User: Here is the target, a winged helix-turn-helix domain-containing protein from Archaea: MGTDRDRVWAGVLRVSNEQAGFSIEEISRVCEELFGEDAPSRDTIDDTVATMIEWNVLESFGFNGGVTYYIRNDEDINP

And here is the starting nanobody: QVQLQESGGGLVQPGGSLTLSCAASGYTSSIALVGWFRQAPGKENEGVAAITSSRGLTTYADSVKGRFTISRDNAKDTVYLRMNSLKPEDTAIYYCASKDRGLKYSPDFDYWGQGTQVTVSS

Predicted structure:
């Protein structure tokens, strides 16, 4: 298990292996697939993503329709 | 400072192909992401494709999936947009843009090229 923040992190890892850029909506979708009723709230996703940007784990970019997208900025994932 | 120079635009018939190039110069090691955007007359700027510098992962707008391919040549600091099966709706000024690595919240790309016109004439 883990905290809601850990669940957001798991969703980000999952979606970032599928595509370069991803939106909050895509993170939410993947979190729902992974965790169902235990999926983190939209507010928790937003807050966690903001923290990831502060820690230089994610960067943001604009792409289409005013939607903010993110990329994972970690070349050296060392589990 | 990063400078971007687009090339390869032109006039093409529907169903035709073009390849755009974006040559980057300056402090190119700071680039995290390169994207292609386009703006048709009277429309908002829209993202077309993007590629990461580190792992080369790509993202495409739904309207171009299967027809356009973004790629890069790391040795030459050049990103390409191969456009196949072009439609009149693809007519636009195409811009290359880059985003530096950083701790910023801003979704804005940091550097933009001058644009290259692509016209698909019916």
């Amino acid at each position: 298990m883990g905290t809601d923040r850990d669940r957001v992190w798991a969703g980000v890892l999952r979606v970032s292996n599928e595509q370069a850029g991803f939106s909050i909506e895509e993170i939410s979708r993947v979190c729902e697939e992974l965790f169902g009723e235990d999926a983190p709230s939209r507010d928790t996703i937003d807050d966690t993503v903001a923290t990831m940007i502060e820690w230089n784990v994610l960067e943001s970019f604009g792409f289409n329709g005013g939607v903010t997208y993110y990329i994972r900025n970690d070349e050296d994932i060392n589990p | 400072q990063v400078q971007l120079q687009e090339s390869g635009g032109g006039l093409v018939q529907p169903g035709g192909s073009l390849t755009l190039s974006c040559a980057a110069s300056g402090y190119t090691s700071s680039i995290a992401l390169v994207g292609w955007f386009r703006q048709a007359p009277g429309k908002e700027n829209e993202g077309v494709a993007a590629i990461t510098s580190s792992r080369g992962l790509t993202t495409y707008a739904d309207s171009v999936k299967g027809r356009f391919t973004i790629s890069r040549d790391n040795a030459k600091d050049t990103v390409y947009l191969r456009m196949n099966s072009l439609k009149p709706e693809d007519t636009a000024i195409y811009y290359c843009a880059s985003k530096d690595r950083g701790l910023k919240y801003s979704p804005d790309f940091d550097y933009w090229g001058q644009g290259t016109q692509v016209t698909v004439s019916s």

Where do they meet?

Model: The structures and verdicts here are all predictions, with no experiment behind them. Numbering is sequential along each chain rather than by an antibody scheme, and residues belong to the nanobody unless I assign them to the target.

The site centers on the target's strand around Glu59 to Gly62. Leu33 in CDR1 and Lys99, Pro107 and Phe109 in CDR3 surround target Phe61. Framework Phe37 and Gly47 meet target Phe63, while CDR2 lies along the target loop carrying Ala20 and Gly21.

User: What do L103Q and P107L do?

Model: Together they are predicted to stabilize the complex greatly, and this variant becomes the baseline. Both lie in CDR3. Pro107 packs against target Phe61 and forms a backbone hydrogen bond with target Gly62. Leu107 keeps both and also reaches target Ser60 and Thr68. Gln103 only grazes target Glu59 and Ser60, where Leu103 has no stable contact. Elsewhere, Ser54 and Arg55 engage target Asp74, and Lys104 bonds to target Asn56. Leucine's longer reach may help, though neither change is tested alone.

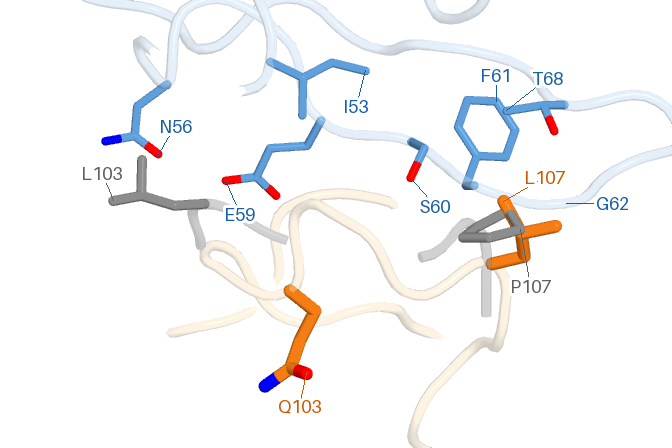
P107L and L103Q near target Glu59, Ser60, Phe61 and Thr68, with old side chains gray, new ones orange and target residues blue. Each close-up shows one of several predicted models, with close polar atoms joined by dashes; some don't hold up in repeat predictions, and the text doesn't count them.

User: How about K104A with L107M?

Model: The calculation disfavors this pair, so the baseline stays. Lys104 in CDR3 hydrogen-bonds to the target's Asn56, Ser60 and the backbone of Ile53 and Glu54, and packs on its Ile53 and Glu59. Alanine retains just one backbone bond to target Ser60. Met107 keeps most of leucine's contacts, so losing lysine's long, polar side chain is the likelier cost.

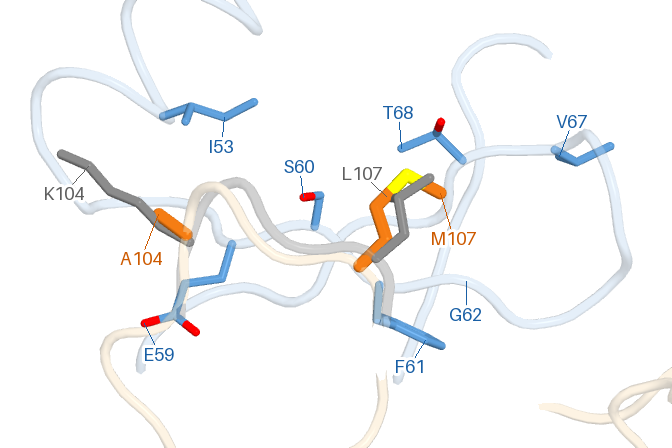
K104A and L107M beside target Ile53, Glu59, Ser60 and Phe61.

User: And L33V with L107I?

Model: They are predicted to be deleterious and are dropped. Val33 still touches target Phe61 and Ile71, while Ile107 packs on target Gly62 in place of Ser60. Despite some new packing elsewhere, Thr59 loses target Phe63 and Lys104 loses two hydrogen bonds. Branching close to the backbone may fit less well at one or both positions.

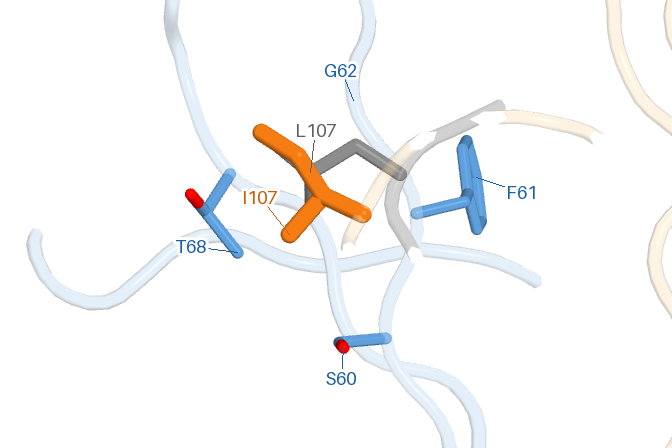
L107I beside target Ser60, Phe61, Gly62 and Thr68.

User: What happens with A50S and S106T?

Model: This variant is predicted to destabilize the complex and is set aside. Position 50 in CDR2 skims target Phe63 before and after, and position 106 in CDR3 likewise skims target Ser60 and Phe61. These faint contacts don't explain the result.

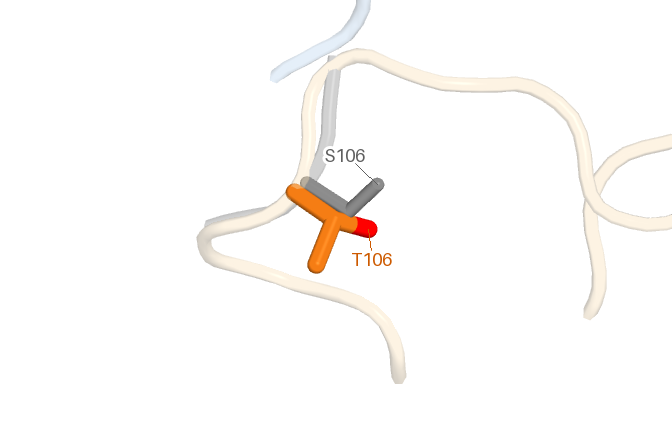
S106T, with no target residue near enough to draw.

User: What about L33S and L107Y?

Model: The calculation strongly disfavors them and finds no reliable binding arrangement, so both leucines stay. Each packs against target Phe61 in the baseline. Serine would remove hydrophobic surface on one side of that ring, and tyrosine could crowd another.

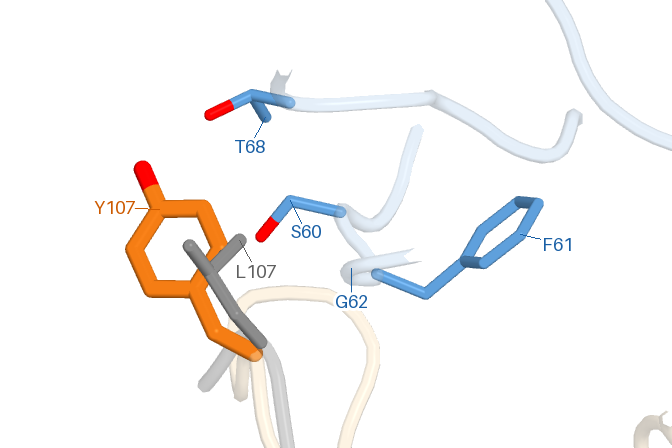
L107Y overlaid on the baseline pose, beside target Ser60, Phe61, Gly62 and Thr68.

User: How do L33Y and T59Y fare?

Model: They are predicted to be highly deleterious and are discarded. Leu33 fits against target Phe61 and Ile71, and Thr59 in CDR2 bonds to the backbone of target Gly21 while packing on target Phe63. With two tyrosines, the nanobody cannot be placed with confidence, perhaps because one or both rings lack room.

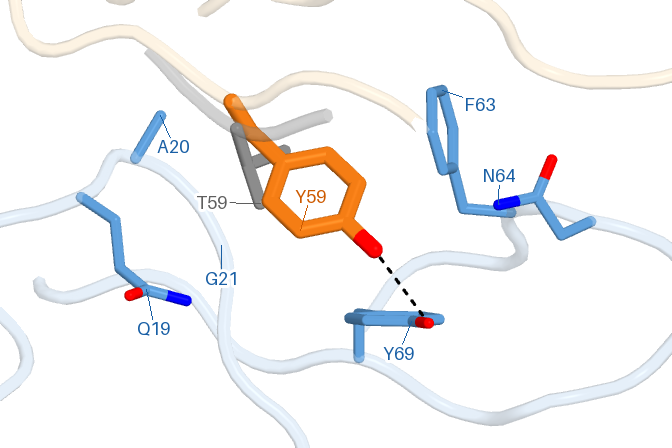
T59Y near target Ala20, Gly21 and Phe63.

User: And K99A with Y105W?

Model: That combination is disfavored by the calculation, leaving the baseline intact. Ala99 gives up lysine's hydrogen bond to the target Ser60 backbone and its packing on target Phe61. Trp105 in CDR3 keeps tyrosine's contact with target Ile53 and adds target Glu54, but Gly102 and Lys104 each lose a hydrogen bond. The added packing apparently cannot make up for these losses.

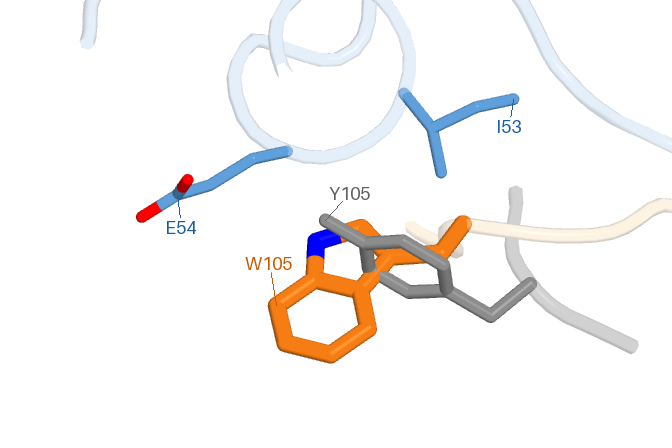
Y105W beside target Ile53 and Glu54, with the baseline overlaid on the variant's pose.

User: What do L57G and S106P give?

Model: A large destabilization of the complex is predicted, and neither is kept. Leu57 in CDR2 rests on target Asn17, Gln19 and Ala20, whereas glycine hardly reaches the target. Pro106 makes little contact, like serine, but could constrain CDR3. The nanobody shifts, and Ser54 and Arg55 both lose target Asp74.

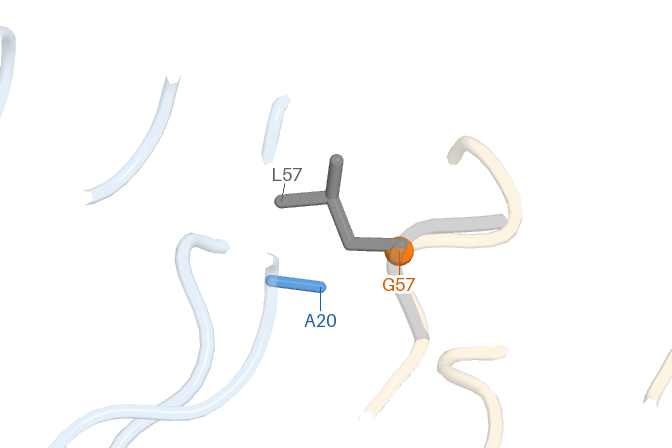
L57G beside target Ala20, with the baseline overlaid on the variant's pose.

User: How about S106H and F109S?

Model: The pair is predicted to be deleterious, so the baseline holds. Neither new residue keeps a stable contact, which removes Phe109's packing against target Phe61. The nanobody moves: Phe37 leaves target Phe63 for Phe61 and Thr68, and Gly47 loses its backbone bonds to target Phe63 and Asn64. Phe109 may therefore help set the orientation.

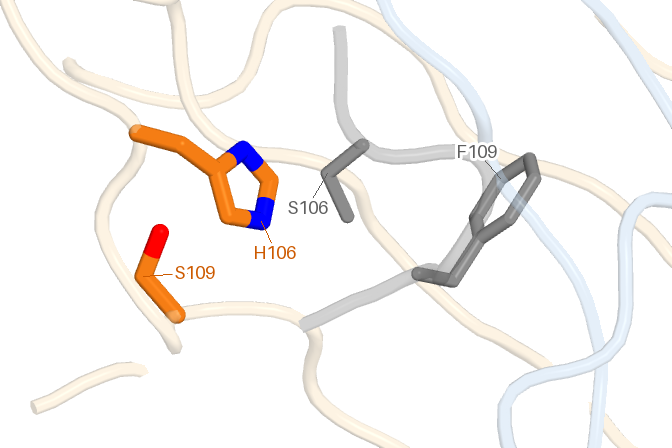
S106H and F109S, with the baseline overlaid on the variant's pose and no target residue near enough to draw.

User: What about R55N with G102Y?

Model: The calculation disfavors this variant, and it is not adopted. Arg55 in CDR2 forms a salt bridge with target Asp74 and a hydrogen bond with target Asn17, despite lying near the positive target Arg72. Shorter, uncharged asparagine holds neither. Tyr102 in CDR3 preserves glycine's backbone bond to target Glu59, but Lys104 loses several contacts, so either change could be responsible.

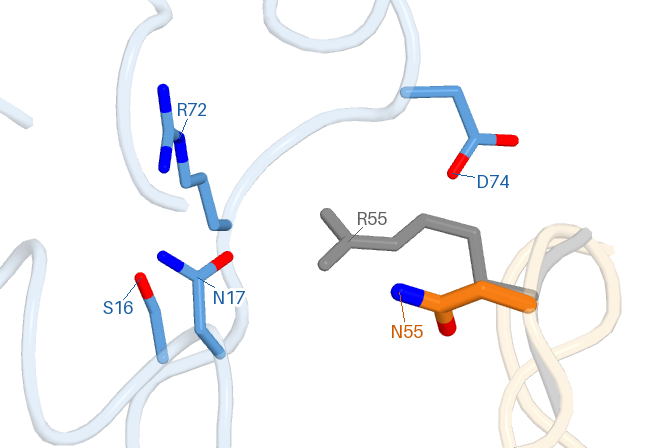
R55N among target Ser16, Asn17, Arg72 and Asp74.

User: And S54T with T58V?

Model: These CDR2 changes are predicted to be neutral, and the baseline is unchanged. Thr54 loses serine's hydrogen bond to target Asp74 and only brushes target Glu75 and Asp76. Val58 keeps threonine's bond to target Ala20, which runs backbone to backbone and needs no side-chain hydroxyl.

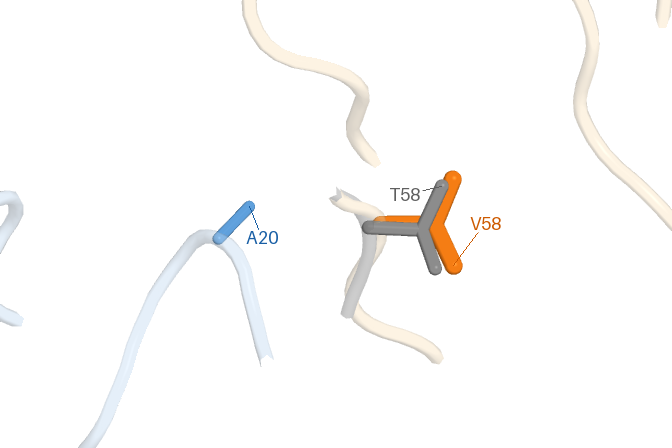
T58V beside target Ala20.

User: What do R101Y and K104L do?

Model: They are predicted to destabilize the complex severely and are rejected. No dependable pose emerges. Arg101 in CDR3 has only a marginal contact with target Glu59, but Leu104 cannot supply lysine's side-chain hydrogen bonds. The pair also removes two positive charges facing an acidic region, which plausibly adds to the cost.

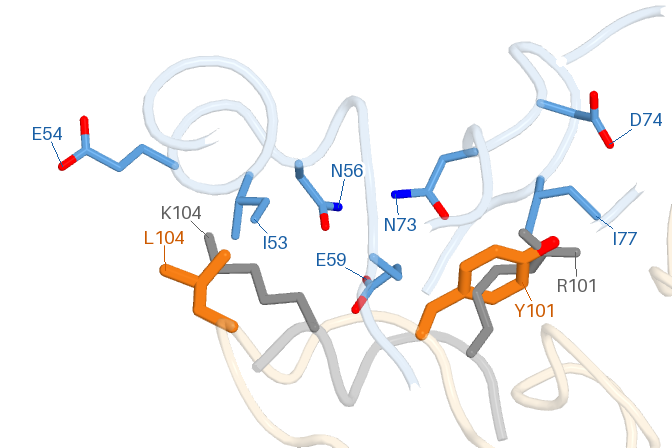
R101Y and K104L near target Ile53, Glu54, Asn56, Glu59 and Asp74.

User: How do A50F and L107T compare?

Model: They are disfavored by the calculation and go no further. Phe50 packs on target Phe61 and Phe63, far more contact than alanine makes, but Phe37 loses target Phe63. The smaller Thr107 keeps target Phe61 and Gly62 while losing target Ser60 and Thr68, and Lys104 sheds two hydrogen bonds. The new ring seems to trade one contact for another.

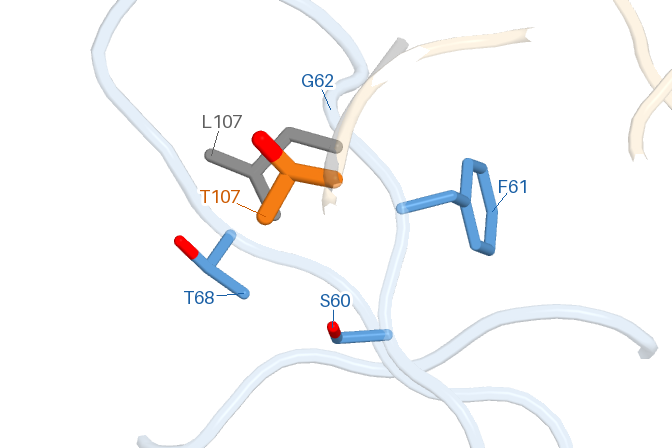
L107T beside target Ser60, Phe61, Gly62 and Thr68.

User: What about G102Y with S106L?

Model: The predicted effect is deleterious, so the baseline remains. Tyr102 keeps the backbone bond to target Glu59 and adds contacts with target Asn56 and Glu75, while Leu106 stays as peripheral as serine. Lys104, however, loses its bonds to target Ile53 and Asn56. Both variants carrying Tyr102 disturb Lys104, suggesting that the ring interferes with it.

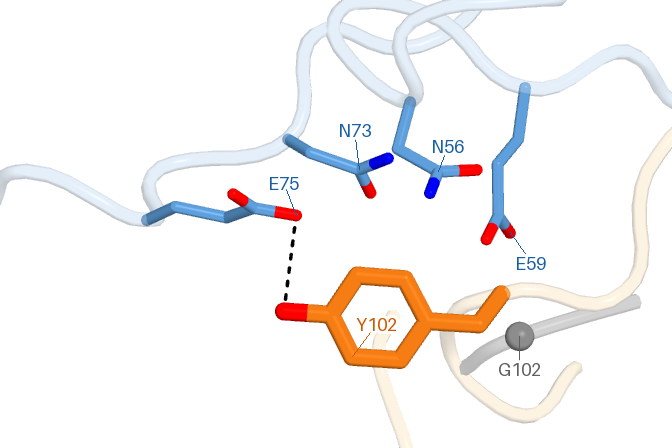
G102Y near target Asn56, Glu59, Asn73 and Glu75.

User: And G102T with Y105D?

Model: Here the changes are predicted to destabilize the complex, and both are dropped. Thr102 loses the backbone bond to target Glu59, and Asp105 loses tyrosine's contacts with target Ile53 and Ser60. Lys99 and Lys104 each lose a hydrogen bond too. Aspartate probably suits neither the hydrophobic target Ile53 nor the glutamates nearby.

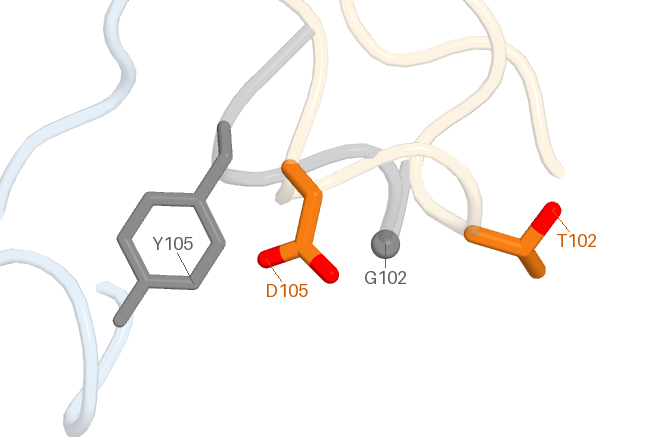
G102T and Y105D, with the baseline overlaid on the variant's pose and no target residue near enough to draw.

User: What happens with L107F and F109V?

Model: The calculation heavily disfavors them, with no trustworthy pose, and the baseline stands. Leu107 and Phe109 both pack on target Phe61. Enlarging one and shrinking the other keeps them hydrophobic, so shape appears to matter as well.

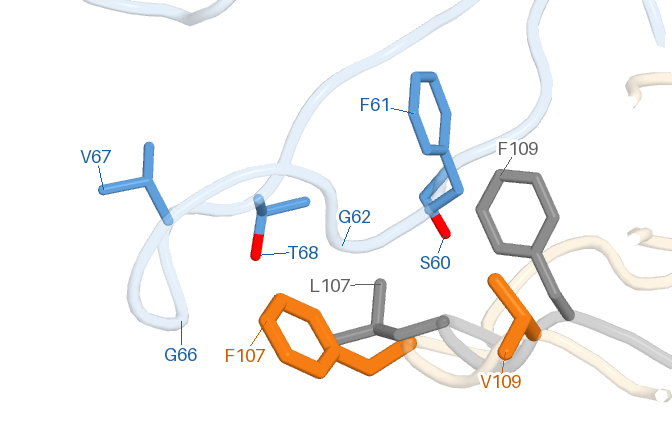
L107F and F109V near target Ser60, Phe61, Gly62 and Thr68.

User: How about T52D with T58V?

Model: This pair is predicted to be highly beneficial and becomes the new baseline. In CDR2, Asp52 keeps threonine's packing on target Ala20 but loses target Ile71, and Val58 retains the backbone bond to target Ala20. Tyr105 also loses a backbone bond to target Ser60. These contacts don't explain the gain. The neutral result for T58V alongside S54T points toward Asp52, although it is never tested alone.

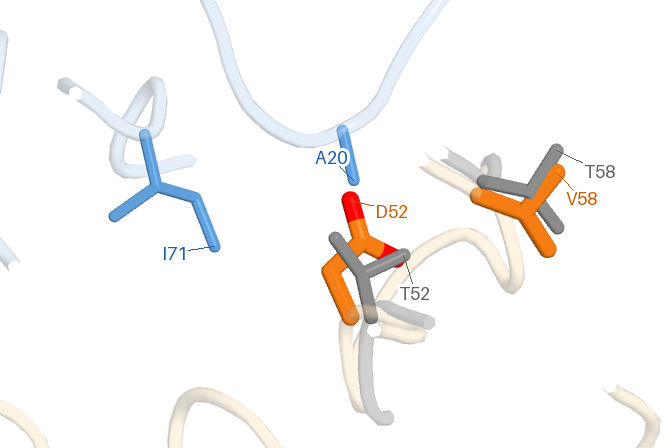
T52D and T58V beside target Ala20 and Ile71.

User: And D52W with Y105P?

Model: They are predicted to destabilize the complex sharply, so neither is carried forward. The nanobody has no convincing placement. Tryptophan may be too large for Asp52's spot against target Ala20, while proline removes the ring that rests on target Ile53 and restricts the CDR3 backbone.

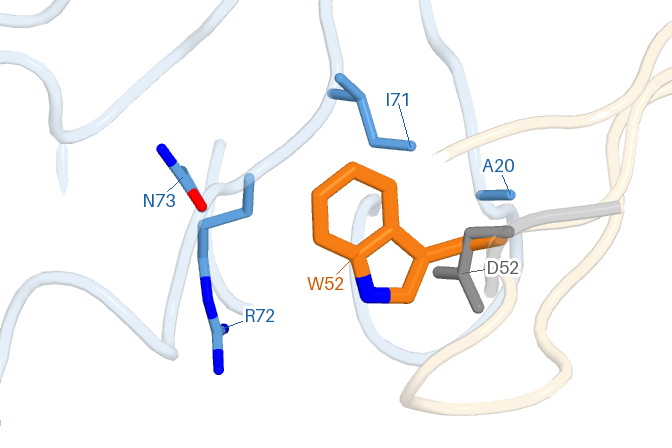
D52W near target Ala20, Ile71, Arg72 and Asn73.

User: Which design is best overall?

Model: The one carrying T52D, T58V, L103Q and P107L, which the calculation favors far above the start and models with a confident interface.

Its sequence is: QVQLQESGGGLVQPGGSLTLSCAASGYTSSIALVGWFRQAPGKENEGVAAIDSSRGLVTYADSVKGRFTISRDNAKDTVYLRMNSLKPEDTAIYYCASKDRGQKYSLDFDYWGQGTQVTVSS

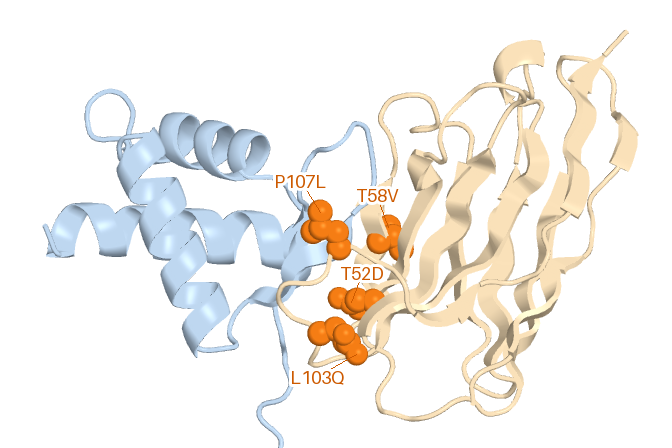
The final complex, with the target pale blue, the nanobody pale orange and side chains that differ from the start as orange spheres.

User: So what does this target want from a binder?

Model: The predictions favor closely fitted hydrophobic packing around its two phenylalanines: Leu33, Leu107 and Phe109 against target Phe61, and Phe37 and Thr59 against target Phe63. Backbone hydrogen bonds from positions 47, 58, 102, 104 and 107 line the interface.

Around that core, they favor long, positive side chains that donate hydrogen bonds: Lys99 to target Ser60, Lys104 to target Ile53, Glu54 and Asn56, and Arg55 to target Asn17 and Asp74. Leu57 and a compact Asp52 suit the loop at target Ala20, Tyr105 covers target Ile53, and position 102 does best as glycine.

Because changes come in pairs, individual preferences remain inferences. Still, the predictions argue against aromatic rings at 33, 52, 59, 102 or 107, against shrinking the hydrophobic anchors, and against removing the positive residues, even when a partner change adds new contacts.